Side-chain changes in a minibinder against a cytidylyltransferase

The target is 2-C-methyl-D-erythritol 4-phosphate cytidylyltransferase from Verrucomicrobiota: MPDAAVILAGGSGSRMRGSVRDKVLEPICGVPAIMRSFGAFVESGRVSRAVFVCRDGAQKNAVGRLAGEFYPDCGVEIVFCGGGARRQDSVLNGLRALGAGEEGLVFIHDGARPLVGAENIVRLSDAARRDGAAVLAARVSDTIKKLSGDAGDLRARILEDLDRPSLWAMQTPQVFRLPEIRAAYEKIASAGADVTDDVAAANAAGIGVSIVENFSPNPKITLPEDIARIEFIISRGAAKNS

The starting binder has 75 residues: GERLRATLEYEGEVLESEAEVDRRRDFPQGAVFRFERSPDDLLVLNLFRSGRFVVNRRRNGKREPVEARVRIEPL

A model of the two together, with the target as the first chain:
């Protein structure tokens, strides 16, 4: 059964403020962030193909070299394609690179989430095979309020309560049957619509998605300090196990 | 280096191979075992430093993950 991953590598990294040239290539305890993301899929044994959606040719060449360096002779075929202007465009490009006749599950994952973990990919695979679609998500620990009206005005506002037990923080991977999610994204593209994530795309097509709760840290690298924080998490785990 | 032996059970066949442990720092790969069934049919077992392992089959230039029963032990 040929299941696949679409790994999103592109992005401006503007919130890194020039601290690194390419955040997904930044070493985290000696292993580039995107190689940790890819490695989770390799080590899960649940995919036979990975599509890296890259910003440009330089990023493609770097990712290809690193994959051969860190995961030589693995059982995962590597495919590359270019990204688009929006995340949804990059996802659609990746889904198209898997070929029109391909069936099976597809995992859609942010390359900047290096802590995803092979075990959670296995859990997602099992849930998606059972239910058709699954997403990795976490409960919300803080009280969440909604700011209605002018979001730029932060003074003396009445804040609306949200029912926290009903809220879930979406992460990646998000997993679907390939033909269904590709059709959903094709329809979104033809309609000129916007979606926030792959769950939103699936729901727009009437596809229900099961939640797989993640109890471990799975941050996306968005700010310079995220790299140091992730290195600290990894180092604490290694020290406890040695 | 340390050497390991792997016993792999696949499609009614029991295969054995040996490999050296890769001790390079910051590398996720721990050991790689190769089991040649024929010149065009190779099973590769990747043992990662995490303790996880996967088996893939390389046949006629194609690679695919497979399920197999695996036992790994030190020599």
């Amino acid at each position: 059964m040929p299941d696949a991953a679409v790994i999103l590598a592109g992005g401006s990294g503007s919130r890194m403020r020039g601290s690194v040239r390419d955040k997904v290539l930044e070493p985290i305890c000696g292993v580039p962030a995107i190689m940790r993301s890819f490695g989770a899929f390799v080590e899960s044994g649940r995919v036979s193909r990975a599509v890296f959606v890259c910003r440009d040719g330089a990023q493609k060449n770097a990712v290809g070299r690193l994959a051969g360096e860190f995961y030589p002779d693995c059982g995962v075929e590597i495919v590359f394609c270019g990204g688009g202007a929006r995340r949804q465009d990059s996802v659609l490009n990746g889904l198209r690179a898997l070929g029109a006749g391909e069936e099976g599950l597809v995992f859609i994952h942010d390359g900047a989430r290096p802590l995803v973990g092979a075990e959670n990919i296995v859990r997602l695979s099992d849930a998606a095979r059972r239910d058709g679609a699954a997403v990795l998500a976490a409960r919300v620990s803080d009280t969440i309020k909604k700011l209605s009206g002018d979001a730029g005005d932060l003074r003396a506002r009445i804040l609306e309560d949200l029912d926290r037990p009903s809220l879930w923080a979406m992460q990646t991977p998000q997993v679907f049957r390939l033909p269904e999610i590709r059709a959903a994204y094709e329809k979104i593209a033809s309609a000129g619509a916007d979606v926030t994530d792959d769950v939103a795309a699936a729901n727009a097509a009437g596809i229900g998605v099961s939640i797989v709760e993640n109890f471990s840290p799975n941050p996306k690298i968005t700010l310079p300090e995220d790299i140091a924080r992730i290195e600290f998490i990894i180092s604490r785990g290694a020290a406890k196990n040695s | 280096g340390e050497r390991l032996r792997a016993t792999l059970e696949y499609e009614g066949e029991v295969l054995e191979s040996e490999a050296e442990v890769d001790r390079r720092r910051d590398f996720p790969q721990g050991a790689v075992f190769r089991f040649e069934r024929s010149p065009d049919d190779l099973l590769v077992l990747n043992l990662f430093r995490s303790g996880r392992f996967v088996v893939n089959r390389r046949r006629n230039g194609k690679r695919e993950p497979v399920e197999a029963r695996v036992r790994i032990e030190p020599l």

The site spans the target's helical V42 and E43, the neighboring G45, and a stretch from E69 to G75 that leaves a helix and becomes a loop. The binder meets it with several strands and a loop carrying F27, P28 and Q29. All structures and outcomes here come from computation, not measurement. Each variant is made from the best design so far and compared with it.

After F27N+N56D, the binder is predicted to show a large loss in affinity. Beforehand, its F27 rests against the target's E69 and its N56 against G75. The variant cannot be placed reliably. Losing the ring may matter, as may bringing a negative charge near the target's acidic D73.

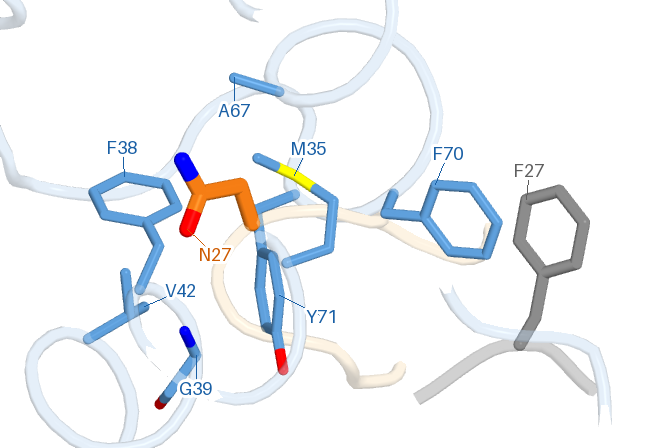
F27N, laid onto the earlier pose near target V42, F70 and Y71, with the old side chain gray, the new one orange and target residues blue. Each close-up shows one of several predicted models, with close polar atoms joined by dashes; a bond that most other predictions lack is treated as absent in the text.

In predicted binding, the N46F+R63E variant is severely impaired. Binder N46 only grazes the target's P72 to C74, whereas R63 forms a salt bridge with D73. No dependable complex emerges. Charge reversal beside D73 is a plausible cause, though the bulky phenylalanine could also interfere.

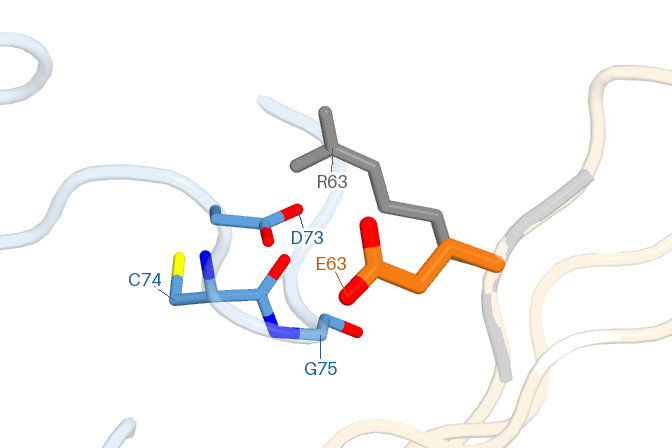
R63E, laid onto the earlier pose, with target D73, C74 and G75.

Swapping in D26Q+Q29S is expected to leave a much weaker binder. Its D26 lies at the fringe of the site, and Q29 hydrogen-bonds to the backbone of target P72. Serine may be too short for that bond, but the variant's position is too uncertain to tell which change matters.

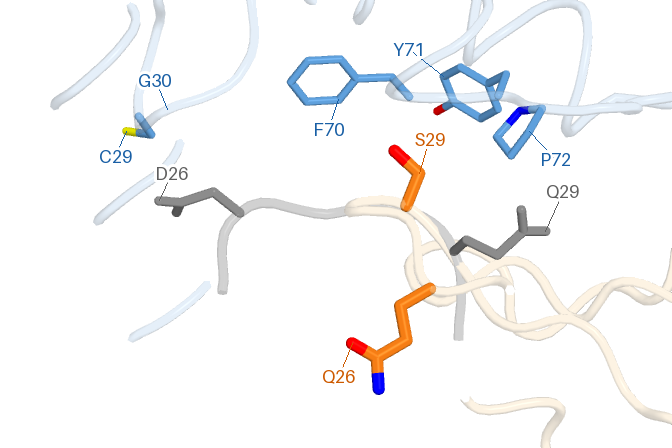
Q29S and D26Q with target C29, G30, F70, Y71 and P72.

With S50M+R52Q, the binder is expected to bind far less tightly, and its placement is again unresolved. Both original residues hydrogen-bond to target E43, with R52 using its backbone and also reaching A118. Methionine lacks the hydroxyl and glutamine the positive charge, so the pair probably suits this acidic patch poorly.

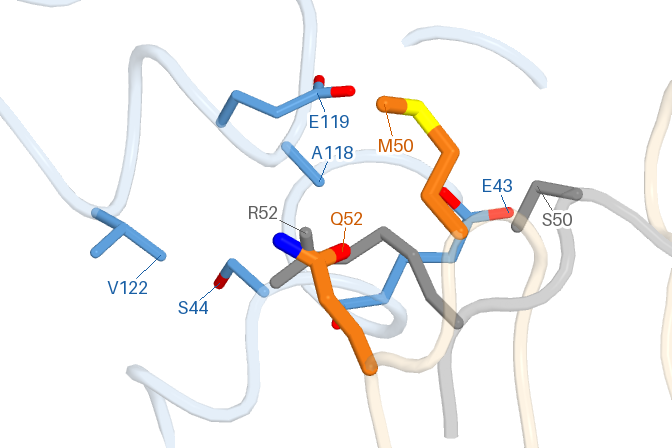
R52Q and S50M with target E43, A118 and E119.

If the binder takes on F27H+Q29M, its predicted engagement with the target is greatly enhanced. Where F27 simply leaned on target E69, histidine hydrogen-bonds to that residue's backbone and lies against F70. M29 gives up the bond to P72 and only brushes F70 to P72, while binder V54 leaves G45. A ring that can donate a hydrogen bond seems well suited to a helix end, where backbone carbonyls are often free, though neither change is tested alone. Both are carried forward.

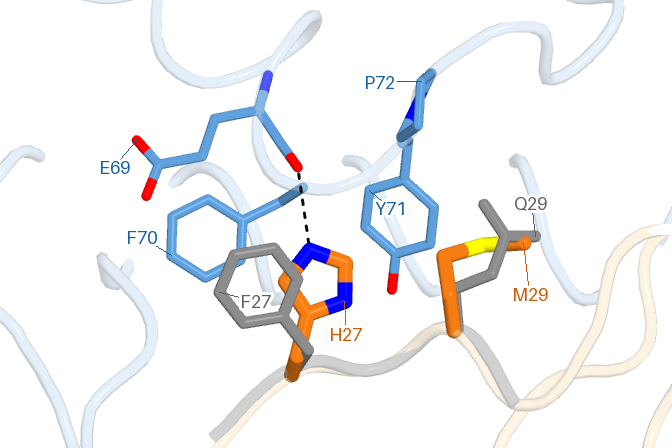
F27H and Q29M with target E69, F70, Y71 and P72.

After R34K+R52L, the models indicate a steep drop in affinity and offer no trustworthy arrangement. In the best design so far, R34 forms a salt bridge with target D73, and R52 has one with E119 alongside its E43 contacts. Lysine keeps the charge, but leucine can make neither a salt bridge nor a side-chain hydrogen bond, making it the likelier culprit.

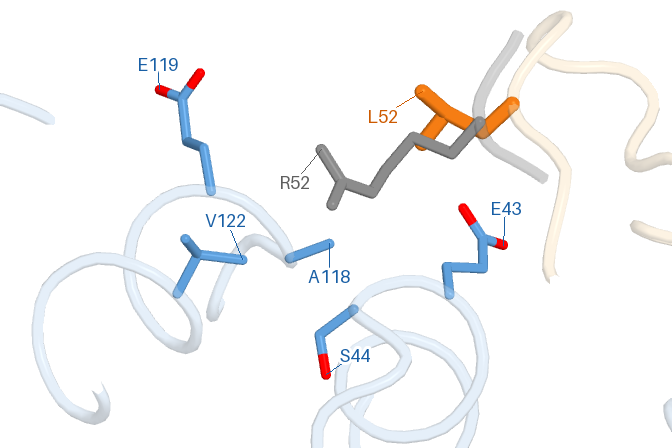
R52L with target E43, A118 and E119.

Predicted binding is improved in the E36P+N56H variant. Binder position 36 makes no lasting target contact with either residue. N56, by now hydrogen-bonded to the backbone of target C74, gives way to a ring lying across C74 and G75, and binder R63 takes up a bond to that backbone. Binder V32 also meets D73, and V54 returns to G45. Histidine may cover the exposed glycine better, although proline could help indirectly. Both changes are kept.

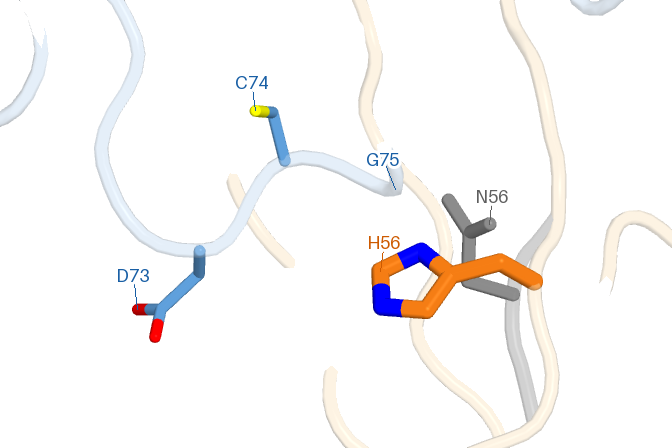
N56H with target D73, C74 and G75.

Swapping in D26E+P28A gives a binder that is computed to be weaker. The longer E26 reaches target G30, and binder H27 adds contact with E69. However, proline touches both F70 and Y71, whereas alanine retains only Y71. The proline ring probably supplies useful nonpolar surface and steadies the binder's loop.

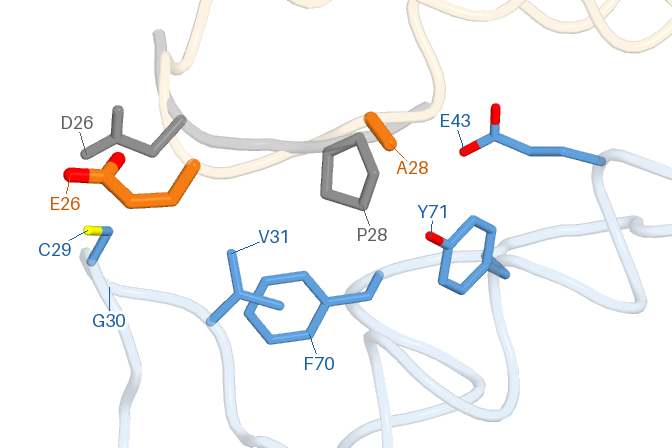
P28A and D26E with target G30, F70 and Y71.

With F48N+R52Y, binding is expected to be much looser. The binder's F48 sits against target V42, E43 and Y71, while R52 bonds to the E43 backbone. The variant has no reliable position on the target. Asparagine offers little nonpolar surface and tyrosine no positive charge, so either could be responsible.

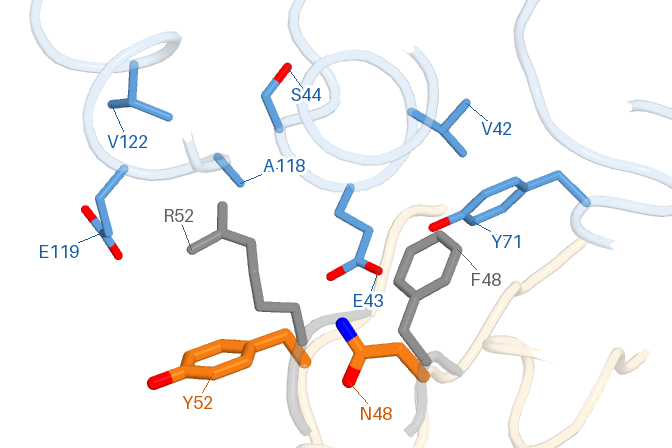
R52Y and F48N, laid onto the earlier pose, with target V42, E43, Y71 and A118.

If the binder takes on H27M+M29W, its engagement will likely be badly impaired. M27 still touches target F70 but cannot make histidine's bond to the E69 backbone. The outgoing M29 has settled against Y71 and P72, and tryptophan, despite its size, meets only P72. Both losses could contribute.

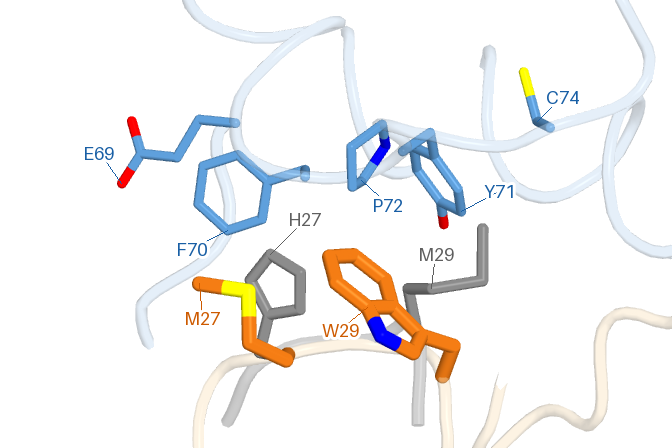
M29W and H27M with target E69, F70, Y71 and P72.

After R24K+P28S, the binder shows a loss in predicted affinity. Its faint contact with target E69 through position 24 disappears, and serine only skims F70 and Y71, where proline sat snugly. Binder R25 gains a salt bridge with E69 and contact with F70, but H27 loses its backbone bond. This suggests that the loop shifts, perhaps for want of proline's rigidity.

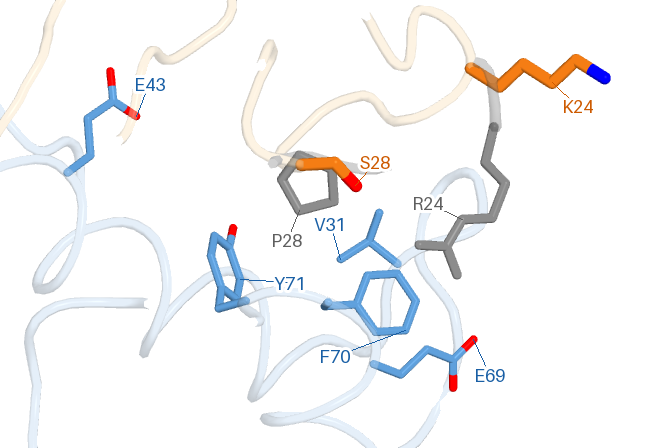
P28S and R24K with target E69, F70 and Y71.

For the G30A+V32I variant, modelled binding is improved. Binder position 30 stays clear of the target before and after. Valine at 32 touches target D73, and isoleucine, one carbon larger, extends the contact to P72. The added packing may explain the gain, or alanine may stabilize the binder's strand. Both changes join the best design so far.

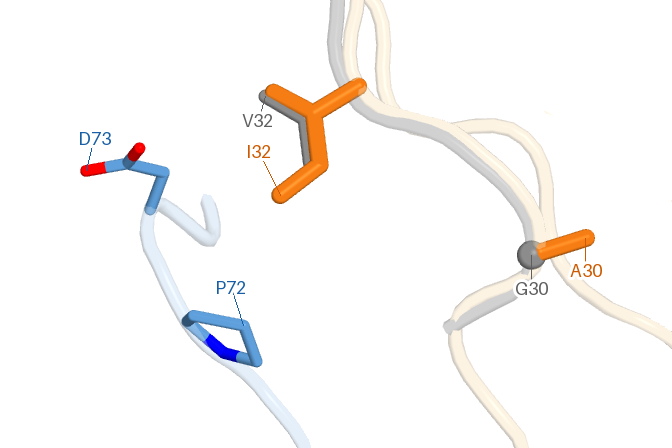
V32I and G30A with target P72 and D73.

Swapping in D26A+F48L should, by prediction, weaken the binder. Position 26 remains peripheral. Leucine keeps target E43 but loses V42 and Y71, and binder V54 slips off G45, although R63 gains contact with E77. Being hydrophobic is apparently not enough at 48, where the ring's breadth seems to matter.

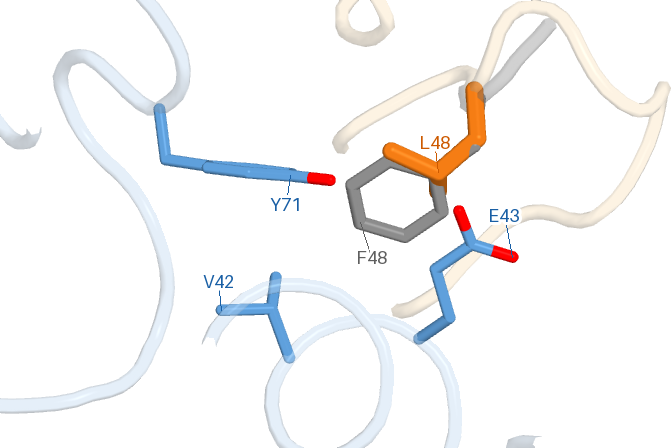
F48L with target V42, E43 and Y71.

With V54H+H56N, the binder is expected to bind less tightly. Where valine only touched target G45, H54 contacts both E43 and G45 and hydrogen-bonds to their backbones. Yet N56 no longer covers C74, binder R52 loses its E43 backbone bond, and I32 and R63 withdraw from D73 and G75, respectively. The new bonds appear not to repay these losses.

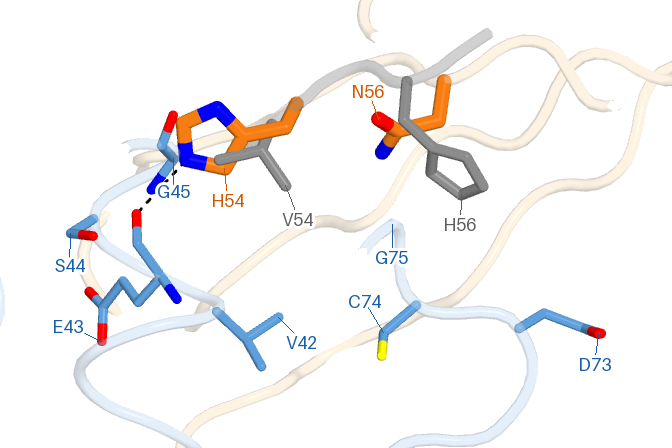
V54H and H56N with target E43, G45, C74 and G75.

If the binder takes on P28K+F48I, its modelled engagement is sharply reduced. K28 keeps target F70 and Y71, adds V31 and makes a backbone bond to F70, but brings a positive charge close to target R36. Binder D26 likewise nears the negative E69. I48 retains only E43, and binder S50, H27 and R52 lose their contacts with E43, F70 and A118, respectively. Repulsion and the missing aromatic ring probably compound each other.

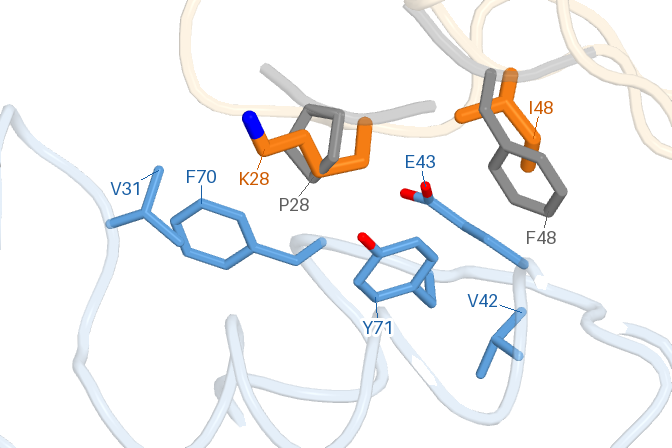
P28K and F48I with target V31, V42, E43, F70 and Y71.

After M29S+P65S, predicted affinity is about level with the best design so far, which stays in place. Serine at 29 trades methionine's packing against target Y71 and P72 for glancing contacts, and binder position 65 stays marginal near G45 and S48. Methionine thus seems dispensable here, which points toward H27 as the source of the earlier gain and cautions against blaming serine alone for the D26Q+Q29S result.

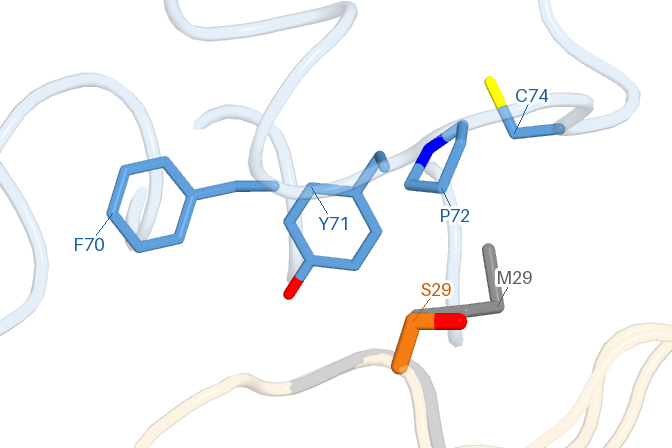
M29S with target F70, Y71 and P72.

The best design overall carries F27H+Q29M+G30A+V32I+E36P+N56H. It has a confidently modelled interface and is predicted to bind far better than the start: GERLRATLEYEGEVLESEAEVDRRRDHPMAAIFRFPRSPDDLLVLNLFRSGRFVVHRRRNGKREPVEARVRIEPL

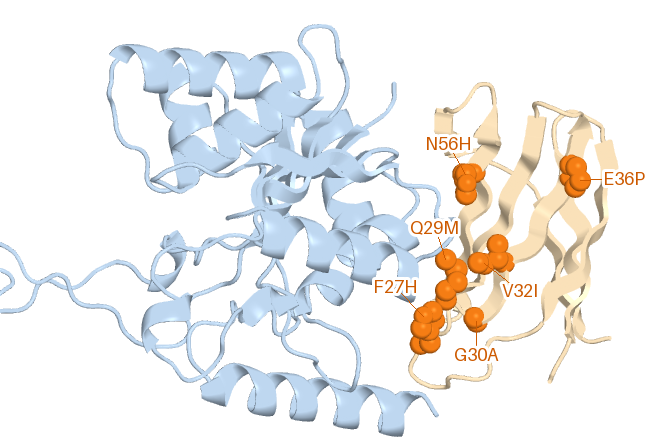
The final complex, target pale blue and binder pale orange, with side chains that differ from the start as orange spheres.

Because the changes come in pairs, the preferences of single positions are inferences. The predictions favor a binder with histidine at 27, bonding to the target's E69 backbone, proline at 28 against F70 and Y71, and phenylalanine at 48 spanning V42, E43 and Y71. Along target P72 to G75, they favor isoleucine at binder position 32, histidine at 56 and arginines at 34 and 63. Around target E43, they favor serine at 50 and arginine at 52, with compact valine at 54 beside G45. Binder positions 29 and 65 appear to tolerate serine.

The predictions disfavor replacing P28, F48 or R52, putting acidic side chains near target D73 or a basic one near target R36, and gaining new contacts at the expense of established ones.